The target is Immunity protein 35 domain-containing protein, from Flavobacteriales.

Target sequence: MLNKEEIKEIAKRYVKEIQEEINIELIILSEMTINKSYGSIYFWGAKDSKKHRLAGNGPFLVESKAGRVLQFGTADPTEYYITQYENGTWKPGSNDVWYPN

Starting minibinder: SEEEFEPEVSQQIGRILKKAVKKKPKTPEELVKLIEEALKEVLKEMGDKYSKEFKEALAKEVEEVEKEILENGLTAEDVEETPNGGIVIPIDV

In silico complex, binder last:
Amino acid sequence: MLNKEEIKEIAKRYVKEIQEEINIELIILSEMTINKSYGSIYFWGAKDSKKHRLAGNGPFLVESKAGRVLQFGTADPTEYYITQYENGTWKPGSNDVWYPN
Amino acid sequence: SEEEFEPEVSQQIGRILKKAVKKKPKTPEELVKLIEEALKEVLKEMGDKYSKEFKEALAKEVEEVEKEILENGLTAEDVEETPNGGIVIPIDV
């Protein structure tokens, strides 16, 4: 089981990989982080929103068990994704999953 | 002073932009027209999952996106997708 510091570092690496791909500085919106017993849900955005509009930037879950990252989609509100994850009914696609290693 | 729907609105803006860009508009005006069509589709798909207030906030923010597109002369080529499904457009450079 990973602790909260370890999963936050994984969240930072995930966002950094996106940042490196698009060449725009990104940040985690720490004040919006939702902490759960099974991991944490992170919101993120552009550091300088005056120069770039970032859209479709859905939050993502980092699981405490092994640091698997699950990217939430945009078809439903964040609350619905959380509920479906907790009920075991959400079926993420292969492109919605990222592993830190 | 409460924060509004900004993250959830941003998620739907991305959904709308993806729908519009998929049709490969060549001009800013064509892109705006497709965004309006995509907004209508997304509002219909939302049903009762989203409040009237949220839908109004979304429509207002779509108007701002359309202004940015026209002011900056943006087309589908200027809309970049992130690896995790997001959308980036340049504004006010």

All structures and binding outcomes here are computed, and none has been tested at the bench.

If the binder takes on T82S and P83I, its complex with the target is predicted to form far less readily. Binder Thr82, on the first strand, rests against target Ile18 and Ile22, while the adjacent loop proline meets target Ile18 and Glu21. The variant has no reliable placement on the target. Losing a methyl group and a rigid ring may loosen this corner, but we can't separate the effects.

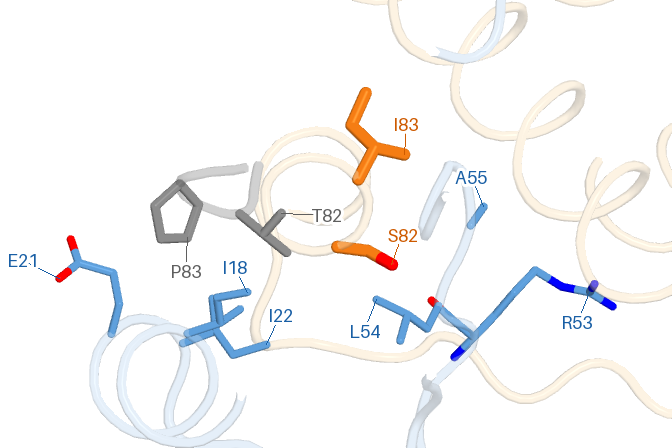
P83I and T82S, laid onto the earlier pose, with old side chains gray, new ones orange and target residues, including Ile18, Glu21 and Ile22, blue. These views use one predicted model apiece and draw its polar contacts as dashes; the description keeps to bonds found in a majority of the models.

I'd call I87F neutral for predicted binding. Binder residue 87, on the second strand, stops packing against target Ala55 but keeps their backbone hydrogen bond, which may be what matters more. We keep isoleucine.

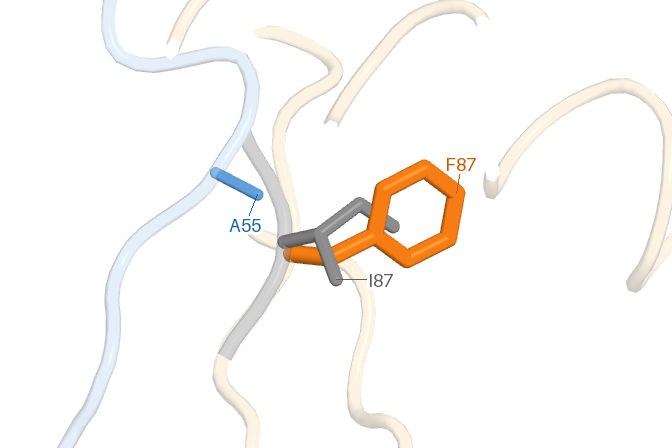
I87F beside target Ala55.

Here's the takeaway for E8H, G14T, E68Y and I91W: modeled binding deteriorates sharply. Originally, binder Glu8 hydrogen-bonds to target Thr78, Gly14 grazes target Ala55 and Gly56, Glu68 pairs with target Arg53, and Ile91 lies along target Lys50 through His52. The new arrangement is too uncertain to show what gives way.

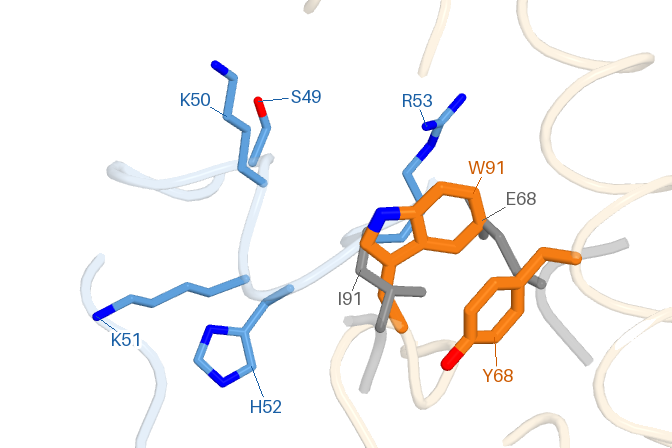
I91W and E68Y with target Ser49 through Arg53.

With R15K, the complex is expected to form less readily. Binder Arg15 only brushes target Thr74 and Ala75, and lysine brushes Thr74 alone. The charge is unchanged, and such faint contacts don't explain the decline.

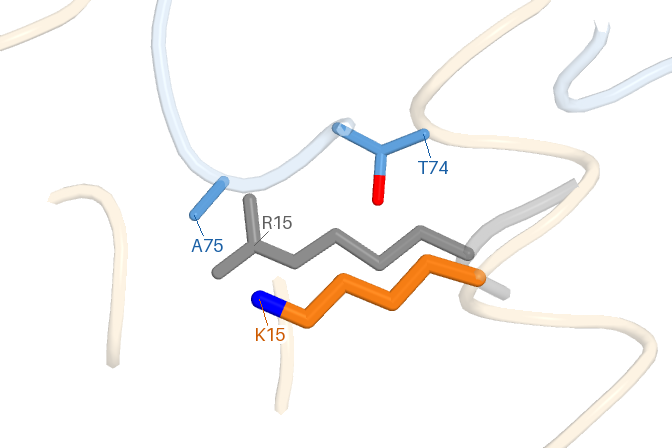
R15K near target Thr74 and Ala75.

I'd call E8H, R15S, V65R and T82W together a heavy loser for predicted binding, with no dependable bound structure. Binder Val65 normally leans on target Arg53, so arginine there could bring repulsion. But the variant also replaces the glutamate bonded to target Thr78 and puts a bulky ring where threonine met target Ile18 and Ile22.

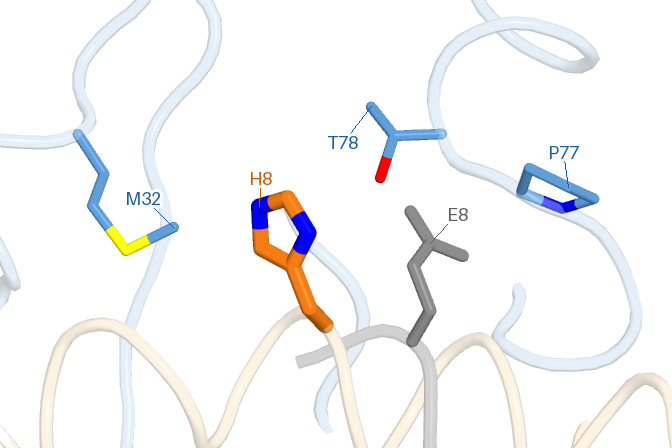
E8H with target Met32, Pro77 and Thr78.

The takeaway for S10N, P83G, I87R and V88F is that computed binding falls steeply. Binder Ser10 hydrogen-bonds with target Leu54, Gly56 and Asn57, and Val88 nestles against target Ile24 and His52. Larger side chains may not fit these spots, though without a trustworthy new structure that remains a guess.

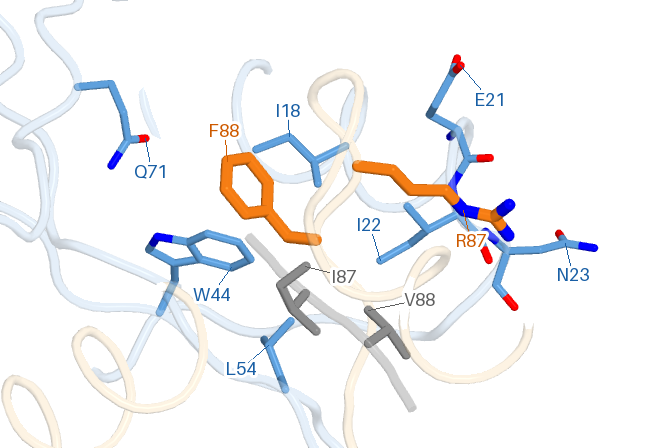
V88F and I87R, laid onto the earlier pose, with target residues including Ile22, Trp44 and Leu54.

If we make E8L, K49Y, Y50Q and V88S, the complex is predicted to form much less readily. In the starting binder, Lys49 makes a salt bridge with target Asp76, and Tyr50 covers target Pro77. The mutations remove that charge and that ring, along with hydrogen-bonding groups at position 8 and nonpolar surface at 88. Where this variant would sit is unclear.

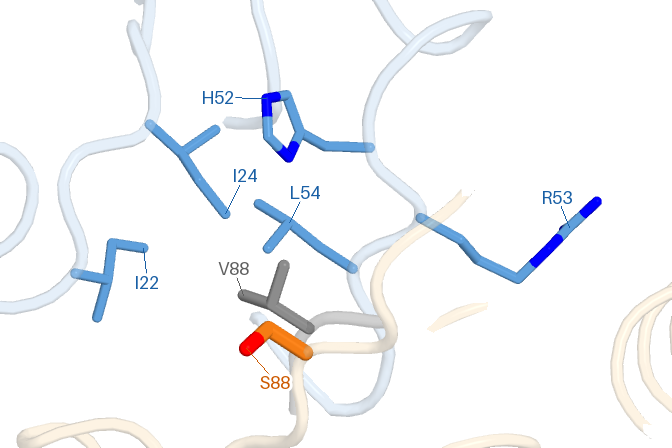
V88S with target Ile22, Ile24 and His52 through Leu54.

I'd call E68Y with I89Q a big loser for modeled binding. Both original residues engage target Arg53, the glutamate through charge and the isoleucine through packing and a backbone hydrogen bond. No convincing complex emerges, perhaps because the arginine loses an acidic partner and a nonpolar support at once.

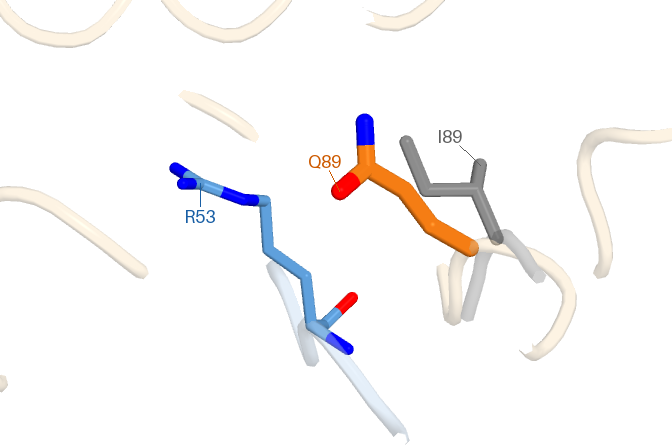
I89Q beside target Arg53.

Here's the takeaway for E80R: predicted binding improves. Binder Glu80, on the first strand, hardly reaches target Glu21 and Ile22, whereas arginine hydrogen-bonds to the backbone of that isoleucine. Its long reach probably helps, as may removing a negative charge near a target glutamate. This variant becomes the running best.

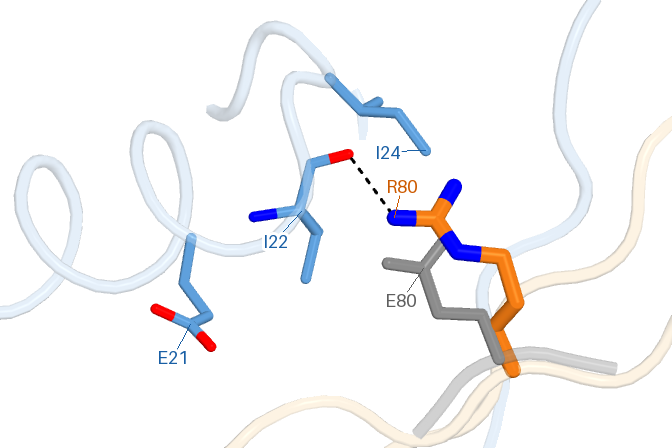
E80R with target Glu21, Ile22 and Ile24.

Add R15K, V65I, I87R and I89L, and the complex is expected to form far less readily. In the running best, Arg15 lies against target Thr74 and Ala75, Val65 and Ile89 support target Arg53, and Ile87 meets target Ala55. The replacements can't be placed with confidence. R15K was unfavorable alone, but its share here is unknown.

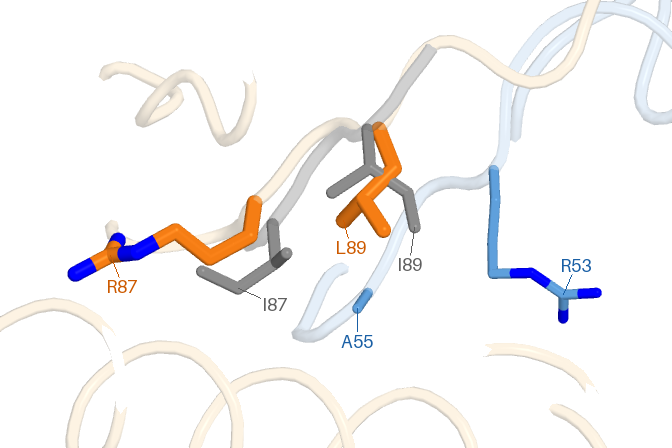
I87R and I89L with target Arg53 and Ala55.

I'd call I91Y a major loser for predicted binding. Like isoleucine, tyrosine in the binder's tail touches target Lys50, Lys51 and His52 and keeps the backbone bond to Lys51. It even adds packing and a hydrogen bond with target Arg53. The contacts don't explain the loss, although the ring may be awkward to accommodate.

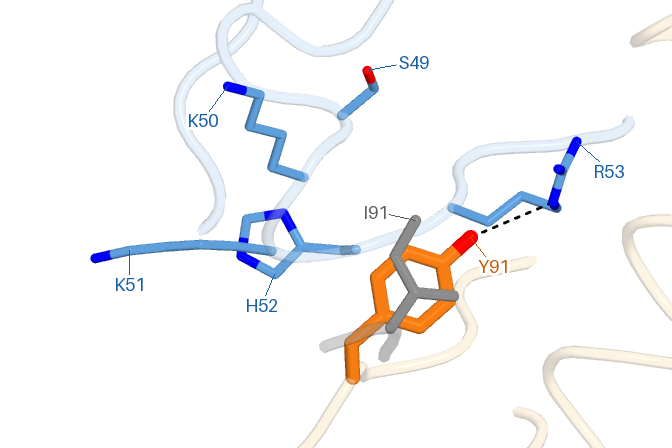
I91Y against target Ser49 through Arg53.

For G86A with I91L, the takeaway is that modeled binding improves greatly. Binder Gly86 only skimmed target Ala55 and Gly56, but alanine packs against target Trp44 and Asn57. Leu91 keeps the tail's contacts and also reaches target Arg53. Meanwhile, binder Pro83 gives up packing with target Ile18, as does Ile87 with target Ala55. The new methyl may fill a gap, and leucine may fit where tyrosine is too bulky, but neither mutation is tested alone. Both join the running best.

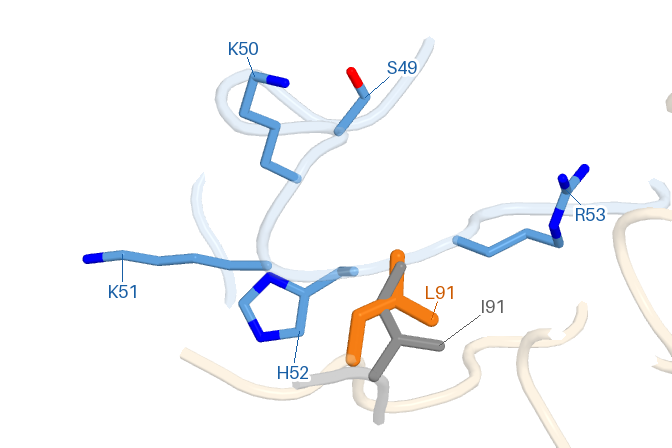
I91L against target Ser49 through Arg53.

If the binder's first helix receives E4L, P7Q, Q12L and R15D, the complex is predicted to form more readily. Leu4 finds target Phe43, where glutamate had no lasting contact. Gln7 keeps proline's packing against target Met32 and Phe43 and adds a hydrogen bond to target Asn57. Leu12 trades a bond to the backbone of target Thr74 for nonpolar contact with Ala75. Asp15 hydrogen-bonds to both of those target residues, where arginine only packed. Together these gains seem to outweigh the lost bond from binder Gln11 to target Thr78, and we carry all four forward.

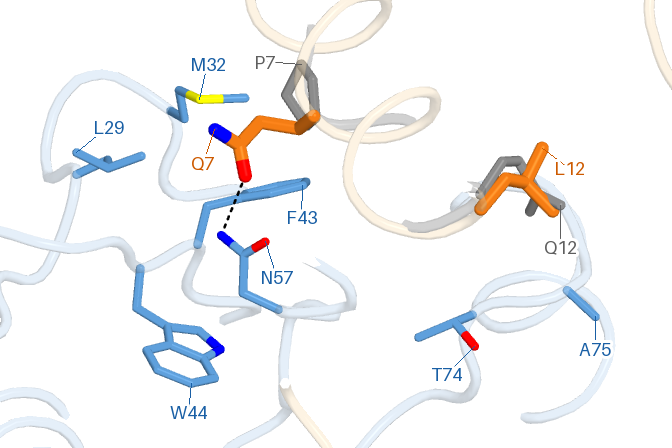
P7Q and Q12L with target residues including Met32, Phe43, Asn57 and Ala75.

I'd call the combination of S10H, G14S, A86N and I87E a severe loser for computed binding. In the binder, His10 loses all of serine's hydrogen bonds, Glu87 loses the backbone pairing with target Ala55, and Asn86 leaves target Trp44 and Asn57 for Gln71. Ser14 and Asn86 both bond to the backbone of target Gly56, but that apparently can't replace the original network.

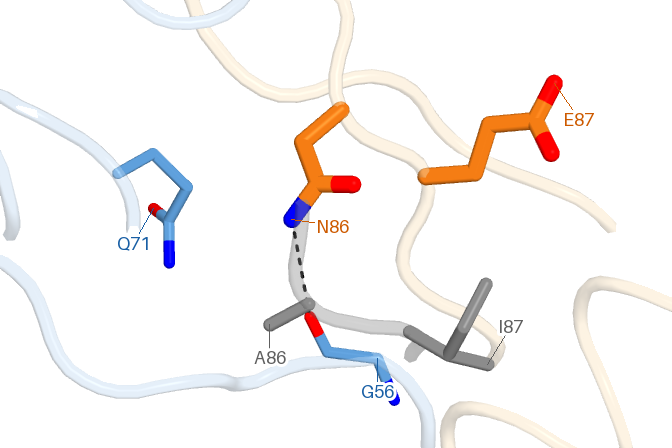
A86N and I87E near target Gly56 and Gln71, with the old binder laid onto the new pose.

Here's the takeaway for L4E, Q7F, D15R and I87L: predicted binding deteriorates. Reverting binder positions 4 and 15 gives up leucine's contact with target Phe43 and aspartate's hydrogen bonds. Phe7 spreads onto target Gly58 and Pro59 but can't hydrogen-bond to Asn57, and binder Glu3 ends up near the like charge of target Glu31. Leu87 keeps its backbone bond, so I suspect the helix mutations.

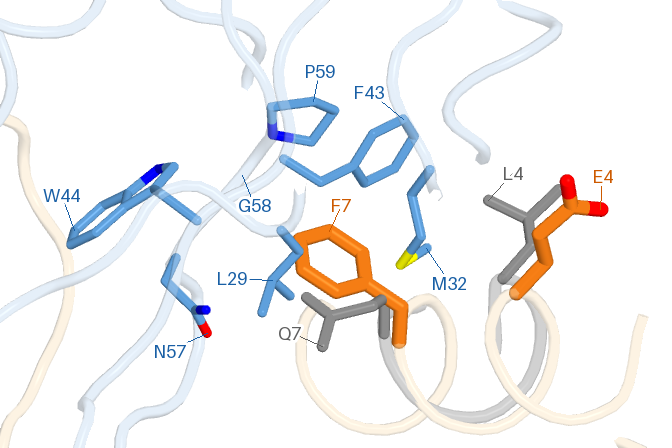
Q7F and L4E with target residues including Met32, Phe43, Asn57 and Pro59.

With Q11L, Y50H, E68N and D92H, the complex is expected to form less readily. Binder Leu11 stays on target Thr74 but shifts from Gly58 to Gly56. His50 loses tyrosine's bonds to the target backbone at Ala75 and Asp76, and its packing against Asp76 and Pro77. Asn68 drops the salt bridge to target Arg53, and His92 slips off target Lys51. Any of these could contribute.

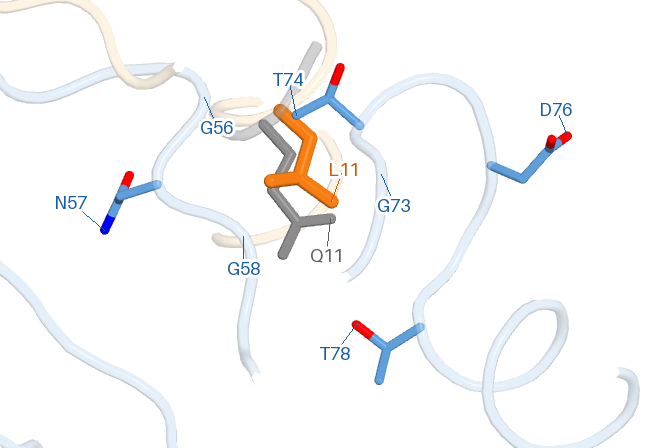
Q11L with target residues including Gly56, Gly58 and Thr74.

I'd call E3A plus P83K neutral for modeled binding. Binder residue 3 touches target Met32 either way. Lys83 keeps proline's contact with target Glu21, adds a hydrogen bond there, reaches Ile18 and makes a salt bridge with Glu17, while binder Arg80 stops packing against target Ile22. The extra contacts bring no evident net gain, so the running best stands.

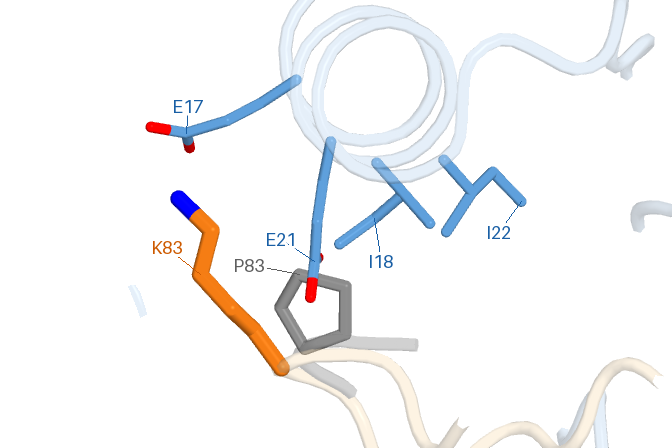
P83K with target Glu17, Ile18, Glu21 and Ile22.

The takeaway for L12D and E64D is that predicted binding weakens. Binder Asp12 abandons leucine's packing against target Ala75 and merely grazes Thr74, and binder Tyr50 stops packing against target Asp76. Binder residue 64 scarcely meets target Arg53 in either form, so losing the leucine seems the likelier cause.

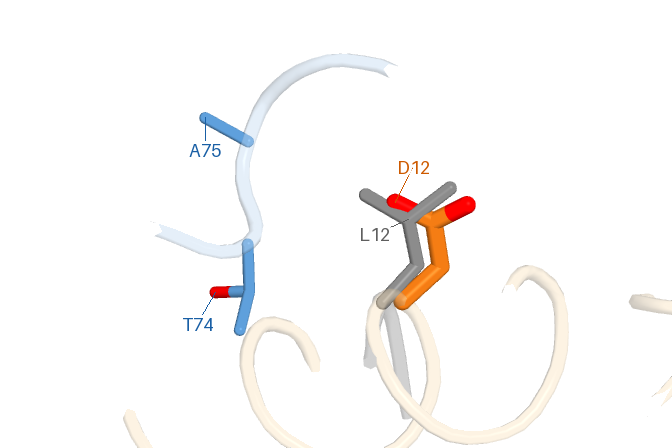
L12D near target Thr74 and Ala75.

The best design overall carries E4L, P7Q, Q12L, R15D, E80R, G86A and I91L. It is predicted to bind far better than the start, with a confidently modeled interface.

Final sequence: SEELFEQEVSQLIGDILKKAVKKKPKTPEELVKLIEEALKEVLKEMGDKYSKEFKEALAKEVEEVEKEILENGLTAEDVRETPNGAIVIPLDV

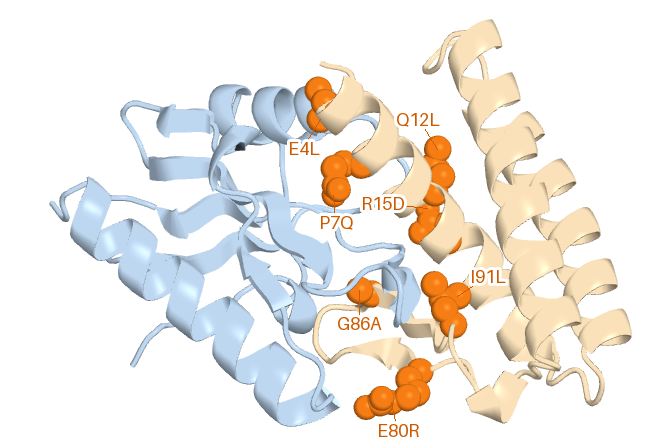
The final complex, with the target pale blue, the binder pale orange and side chains that differ from the start as orange spheres.

So what does this target want? Along the binder's first helix, the predictions favor leucines at 4 and 12, against target Phe43 and Ala75, with hydrogen-bonding side chains at 7, 8, 10 and 15 for target Asn57, Thr74 and Thr78. They favor keeping binder Lys49 and Tyr50 on target Asp76 and Pro77, and surrounding target Arg53 with acids at 61 and 68 and aliphatic residues at 65 and 89.

In the binder's strands and tail, they favor arginine at 80, compact residues at 82, 86 and 88, and leucine at 91, with the backbone of 87, 89 and 91 paired to target Ala55, Arg53 and Lys51. Of the gains, only Arg80 is established alone; the rest come in groups.

The predictions argue against an aromatic ring at 91 or lysine at 15 and, less certainly, against charge at 12 or 87, bulk at 10, and removing the acid at 68. Above all, they favor additions that leave the backbone pairing and the Ser10 hydrogen bonds intact.